# Designing a minibinder against translation initiation factor IF-3

The target was bacterial translation initiation factor IF-3: MRIHRHRQQKPKYNIPIYRINEKITNPEVRVIDDEEKMLGIISTEEALRIAHSKEMDLVEVSPKAEPPVCKILDFGQFKYQKEKEVKKQKAQSKEVDTKGIRLSVRIGDHDFDVRLGQAKGFLERGDKVRVELMLRGREKAHRDVGIEVAQRFVTELQKIYPLRIEQPIAYQMGKIIAIVARS

The binder began as: SEEEREKRIAEDLLAIFIAKNLNLAYVLDDDEHFERYREFVKERLKTKTPEEVAEEILDFVEELENQ

Here is the predicted structure of the unmutated complex.
């Protein structure tokens, strides 16, 4: 295992630690060969001989199975491919993301409810929600109206989930912004 | 026994799944997920063949990954 990240809670996007070759302790294993053929349940010693004859490794890919499932493969290539997949998952922001929800001062009830449903979906997935309200024209002189709309949205969302307020409602550069997450 | 048969089928289906979906094998390293996998197979075998259940395992594991 070349890359392993430690976190206070269950790590996300970590590369699993695999037992390989002689580190596999079970006396029997279920083996999948390098061509994805099922070799069945055989002794670990025999599985190692087969892997060695192919200049490959025996990798315990499912330790919870009874007996464990092992695969004959090139571990260097396998580790590289797994690292690539973890990197792709991080690029897709599956860990924690902040999703924007845009409101307007004159938002109608229907559009308000649509935005509320979207925010609910983001929170259910573990994402943070950034509430954004653009003030335009004369609206910039009346920030209080925009703040009230944003406050209403956050209040309605709190009825669905207990929220942690990461950024209180604030005015910034013609926008009213708040960031919330599930508590 | 029927319990032993269901357990053996679940292990066989797991091996088939891993052969085709190695990148998802880690999802079932969790004890809770593996127990849910066992229950999933047991429940589906009541009305489906092992081959039919095999076709459903990918969606099940992907749902576990996203939880």
């Amino acid at each position: 295992m070349r890359i392993h990240r430690h976190r206070q809670q269950k790590p996300k996007y970590n590369i699993p630690i695999y037992r390989i070759n002689e580190k596999i302790t079970n006396p029997e294993v279920r083996v999948i060969d390098d061509e994805e053929k099922m070799l069945g349940i055989i002794s670990t010693e025999e599985a190692l001989r087969i892997a060695h004859s192919k200049e490959m490794d025996l990798v315990e890919v499912s330790p919870k199975a009874e007996p464990p499932v092992c695969k004959i493969l090139d571990f260097g290539q396998f580790k590289y491919q797994k690292e690539k997949e973890v990197k792709k998952q991080k690029a897709q922001s599956k860990e924690v993301d902040t999703k924007g929800i845009r409101l307007s001062v004159r938002i109608g009830d229907h559009d308000f409810d649509v935005r509320l449903g979207q925010a609910k979906g983001f929170l259910e997935r573990g994402d943070k929600v950034r509430v954004e309200l653009m003030l335009r024209g004369r609206e910039k002189a009346h920030r209080d109206v925009g703040i009230e709309v944003a406050q209403r949205f956050v209040t309605e969302l709190q009825k669905i989930y207990p929220l942690r307020i990461e950024q209180p409602i604030a005015y910034q550069m013609g926008k009213i912004i708040a960031i919330v997450a599930r508590s | 026994s029927e319990e032993e048969r269901e357990k053996r089928i679940a292990e066989d289906l797991l091996a088939i799944f891993i052969a085709k979906n190695l990148n998802l094998a880690y999802v079932l390293d969790d004890d809770e997920h593996f127990e849910r996998y066992r229950e999933f197979v047991k429940e589906r075998l009541k009305t489906k063949t092992p081959e039919e259940v095999a076709e459903e395992i990918l969606d099940f594991v992907e749902e576990l990954e996203n939880q």

All structures and outcomes here were computed, and none was confirmed by experiment.

## Binder contacts around target R30 and the K64–E66 loop

The first trial made the replacement F34E in binder helix 3, where the phenylalanine ring lay against target K64 and A65. According to the prediction, F34E likely diminished binding greatly. The variant had no reliable placement on the target, and the starting design remained the parent sequence. Although glutamate can pair with lysine, this site may have depended on a broad nonpolar surface covering the alanine and the lysine's carbon chain.

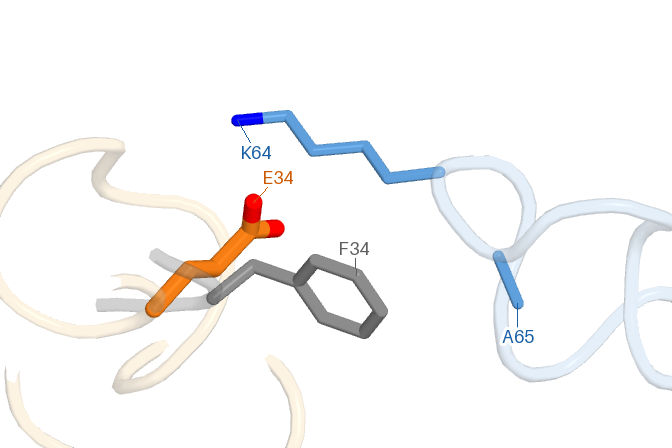
Binder F34E beside target K64 and A65, with the old side chain gray, the new one orange and target residues blue. Here and below, any dashes link polar atoms that lie close in one sampled model; only those that persist from model to model count as bonds in the text.

Trial 2 tested A15E in helix 1, where the alanine rested against target R30. The variant showed reduced predicted binding and was dropped. Its position on the target was uncertain, but a plausible reason is that a space suited to a methyl group could not take a longer, charged side chain, even beside an arginine.

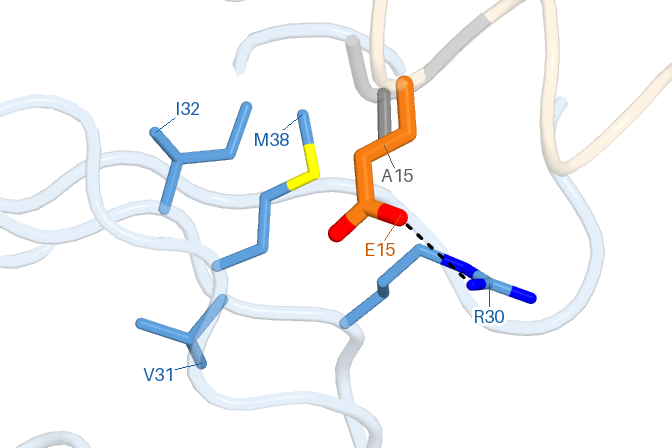
Binder A15E with target R30, V31, I32 and M38.

In trial 3, E11D shortened a helix 1 glutamate that touched target A65 and E66 and hydrogen-bonded to the E66 backbone. Carrying E11D, the binder was expected to bind about as well as the parent sequence, which was retained. D11 kept the hydrogen bond and the A65 contact but no longer packed against E66, while target V69 traded binder I18 for A15. Either acid apparently reached the backbone.

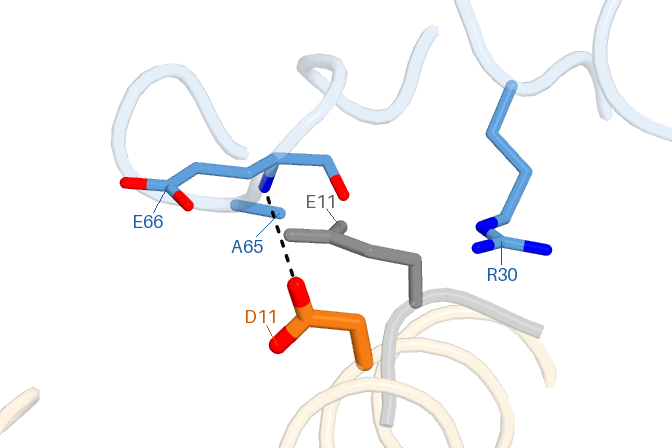
Binder E11D with target R30, A65 and E66.

## The leucines of binder helices 1 and 2

Trial 4 introduced L22N in helix 2, where the leucine nestled among target V61, K71 and F78. In the model, this replacement likely weakened binding, and it was set aside. No dependable bound arrangement emerged. Asparagine's polar amide was probably a poor match for a patch formed by valine, phenylalanine and the carbon chain of lysine.

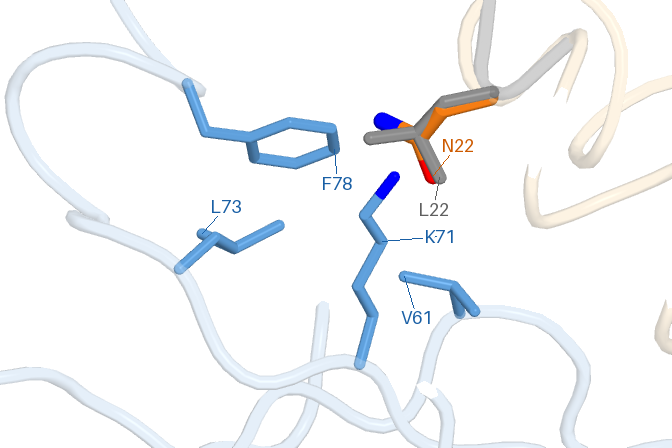
Binder L22N, overlaid on the parent sequence's pose, with target V61, K71, L73 and F78.

Trial 5 tried L22I at the same contact with target V61, K71 and F78. This variant showed sharply reduced computed binding, could not be placed with confidence, and was also discarded. Isoleucine matches leucine in size and is similarly hydrophobic, but branches closer to the backbone. Together, the two trials suggested that leucine's shape mattered as well as its nonpolar character.

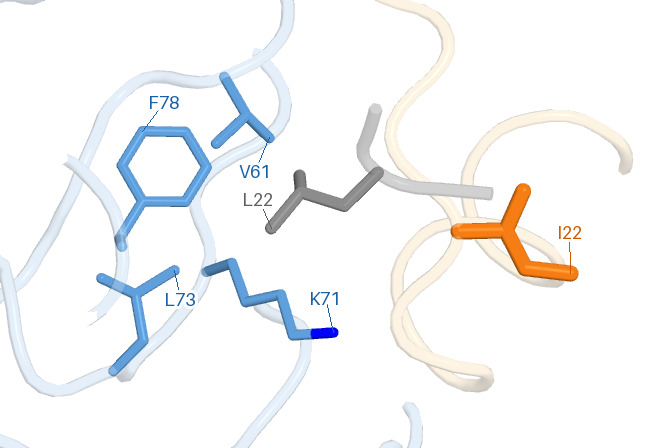
Binder L22I, overlaid on the parent sequence's pose, with target V61, K71, L73 and F78.

In trial 6, L28E changed a helix 2 leucine that only grazed target K64. With L28E, the binder was predicted to be far weaker than the parent sequence, so leucine stayed. The modelled complex was unreliable, and so faint an original contact did not explain the loss. The leucine may have supported the binder's own fold, or another acid may have been unwelcome near binder D29 and D31.

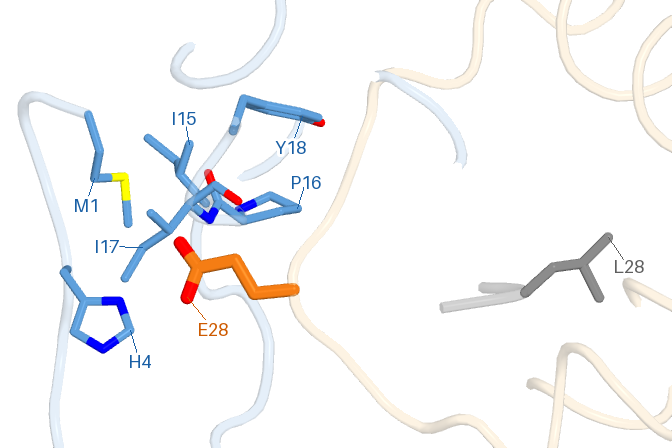
Binder L28E, overlaid on the parent sequence's pose, with target residues including I15, P16, I17 and Y18.

Trial 7 made L14E in helix 1, where the leucine covered target A65. By the model's account, L14E likely cut binding severely, and it was not kept. The variant found no convincing position on the target. Alanine's methyl group offers a carboxylate no partner, so burying a charge there was probably costly.

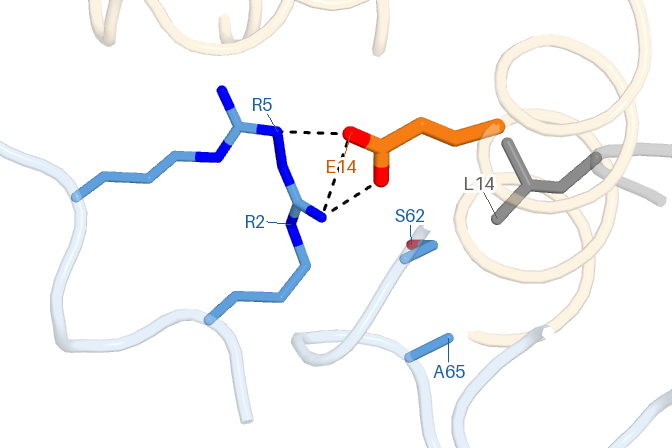
Binder L14E with target R2, R5, S62 and A65.

## Binder acids beside target P63 and R30

Trial 8 tested D29N in helix 2, where the aspartate leaned on target P63. The variant showed greatly improved predicted binding and became the parent sequence. N29 kept the P63 contact and added a hydrogen bond to the backbone of target V61. Asparagine has nearly the shape of aspartate but can donate a hydrogen bond and is easier to bury, and either property could have contributed.

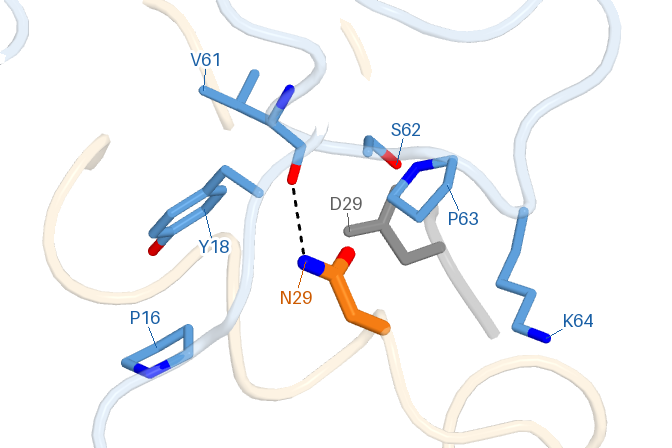
Binder D29N with target P16, Y18, V61, S62, P63 and K64.

In trial 9, D12E lengthened a helix 1 aspartate that formed a salt bridge with target R30. Carrying D12E, the binder was predicted to be stronger than the parent sequence, and the replacement went forward alongside D29N. Yet E12 only brushed R30, so the contacts did not explain the gain. Glutamate generally suits helices better than aspartate, which may have helped.

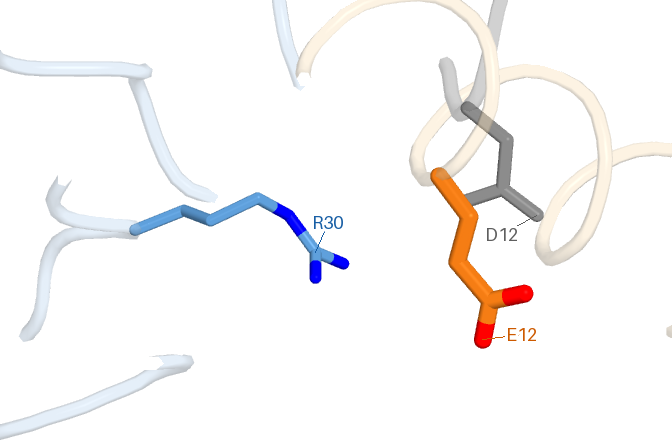
Binder D12E beside target R30.

## Binder contacts with target M38, K82 and I32

Trial 10 introduced I16V in helix 1, where the isoleucine met target M38. The calculation suggested that I16V had little effect on binding, and it was not adopted. V16 still met M38, although the binder shifted on the target. The smaller branched side chain seemed sufficient for this nonpolar contact.

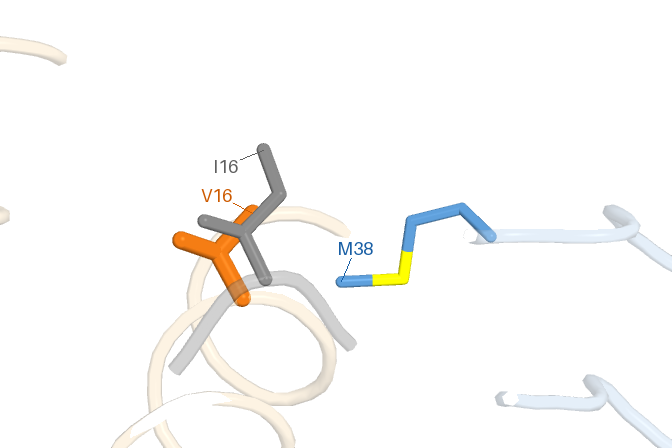
Binder I16V beside target M38.

Trial 11 made N23D in helix 2, at a residue whose backbone hydrogen-bonded to target K82. The variant showed essentially unchanged computed binding, and the parent sequence stood. D23 made only glancing contact with target K12 and K82, and binder A15 lost a contact with target M38. The hydrogen bond may have mattered little, or weak attraction to the lysines may have offset its loss.

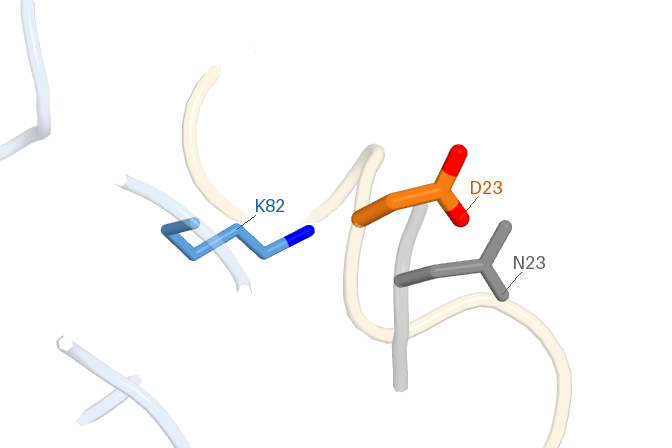
Binder N23D beside target K82.

In trial 12, A19G removed a helix 1 methyl group that sat against target I32. With this replacement, the binder was expected to be much weaker than the parent sequence, so alanine remained. G19 merely skimmed target I32, E36 and K71, and binder A15 again lost target M38. Glycine probably left a gap in the packing and may also have loosened the helix.

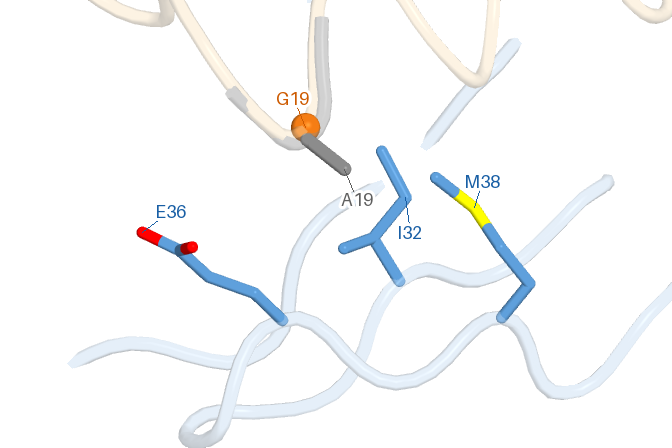
Binder A19G with target I32, E36 and M38.

## Along binder helices 1 and 4

Trial 13 returned to E11D, now in a parent sequence carrying D12E+D29N. Here E11 touched target A65 and E66 and hydrogen-bonded to the E66 backbone, but also lay close to that residue's negative charge. According to the model, E11D likely enhanced binding, and it joined the parent sequence.

D11 preserved the hydrogen bond and the A65 contact without the close approach of like charges. The binder also shifted: its A15 gained target V69, its I18 gained target V61, and its K7 stopped packing against target E66. Relief of a repulsion not seen in the starting design could explain why the same replacement was neutral in trial 3, though the repacking may also have contributed.

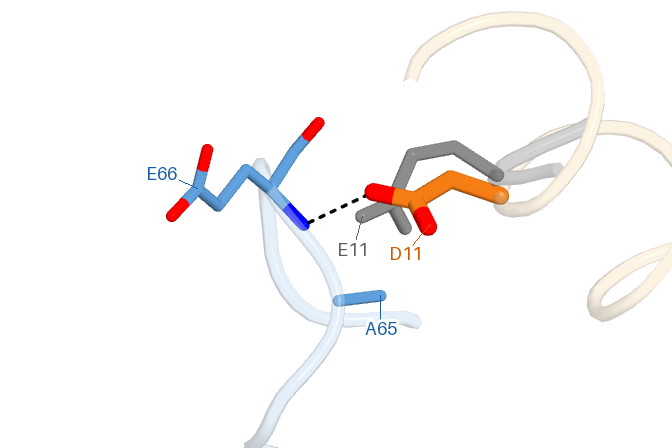
Binder E11D with target A65 and E66, the earlier binder overlaid on the new pose.

Trial 14 tested A54E in helix 4, where the alanine had no consistent contact with the target. The variant showed about the same predicted binding and was not retained. E54 found no regular partner either, which probably explained the tolerance.

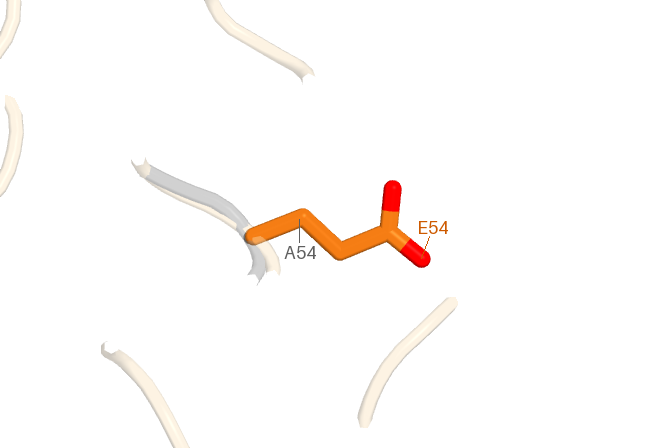
Binder A54E, the earlier binder overlaid on the new pose, with no target residue near enough to draw.

In trial 15, I18V trimmed a helix 1 isoleucine lying against target I32 and V61. Carrying I18V, the binder was predicted to be comparable to the parent sequence, which stayed in place. V18 held both contacts, suggesting that the extra carbon was dispensable.

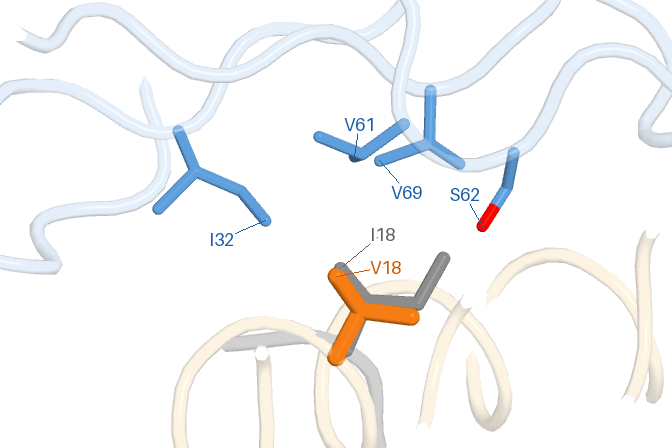
Binder I18V with target I32, V61, S62 and V69.

Trial 16 repeated I16V with D11 now present and the isoleucine still touching target M38. From the prediction, the replacement likely left binding much as it was, and isoleucine was kept. Valine again maintained the M38 contact, so this tolerance appeared to hold in both backgrounds.

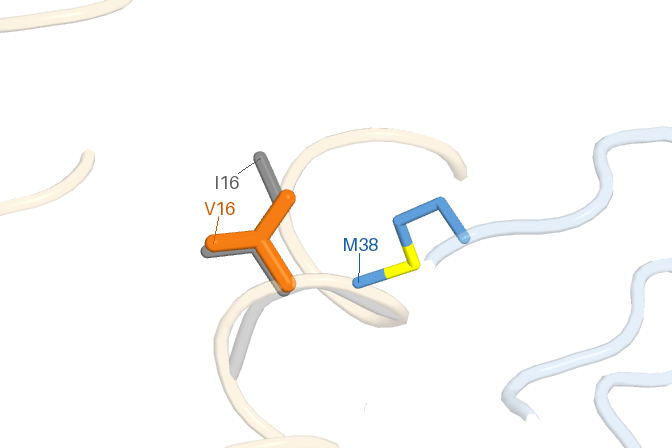
Binder I16V next to target M38.

Trial 17 made E65A in binder helix 4, at a glutamate with no persistent target partner. The variant showed no appreciable change in computed binding and was not carried forward. The new alanine also lacked a lasting contact, so the charge here probably contributed little to the interface.

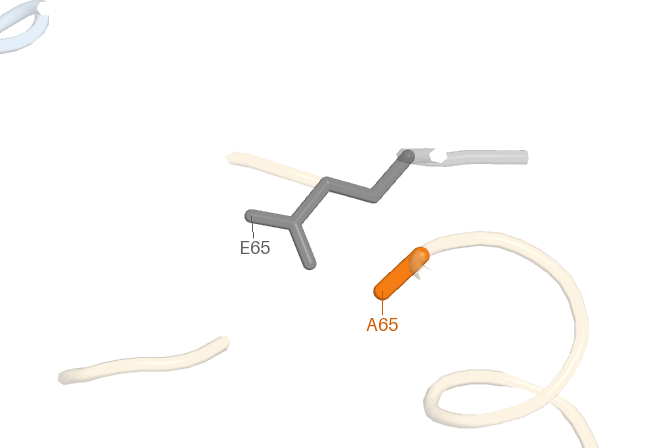
Binder E65A, with no target residue near enough to draw.

## The interface as a whole

The best design carried E11D+D12E+D29N. Its interface was modelled with confidence, and it was predicted to bind far better than the starting design.

Its sequence was: SEEEREKRIADELLAIFIAKNLNLAYVLNDDEHFERYREFVKERLKTKTPEEVAEEILDFVEELENQ

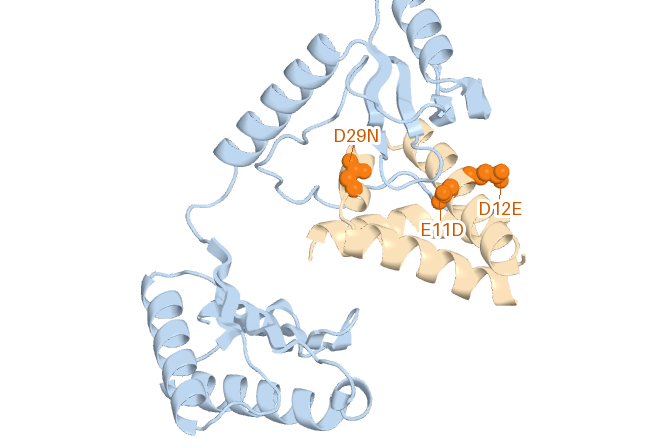
The final complex, with the target pale blue, the binder pale orange and the side chains that differ from the start as orange spheres.

The predictions favored a binder with well-fitted nonpolar side chains: L14 and F34 over target A65 and, for F34, K64; leucine at 22 against target V61, K71 and F78; and alanines at 15 and 19 facing target R30, V69 and I32. Binder positions 16 and 18 accepted isoleucine or valine, while 28 preferred leucine to glutamate despite its marginal contact.

Among polar groups, the predictions favored short side chains bonded to the target backbone, with binder N29 reaching V61 and, once the other two replacements were present, D11 preferred at E66. Glutamate was favored over aspartate at binder position 12. Binder Y26 against target P16, and the salt bridge from binder D31 to target K64, persisted but were never tested.

The replacements to avoid, by these predictions, were glutamate at binder positions 14, 15, 28 or 34, asparagine or isoleucine at 22, and glycine at 19. A nearby target lysine or arginine was not enough to make an added acid useful.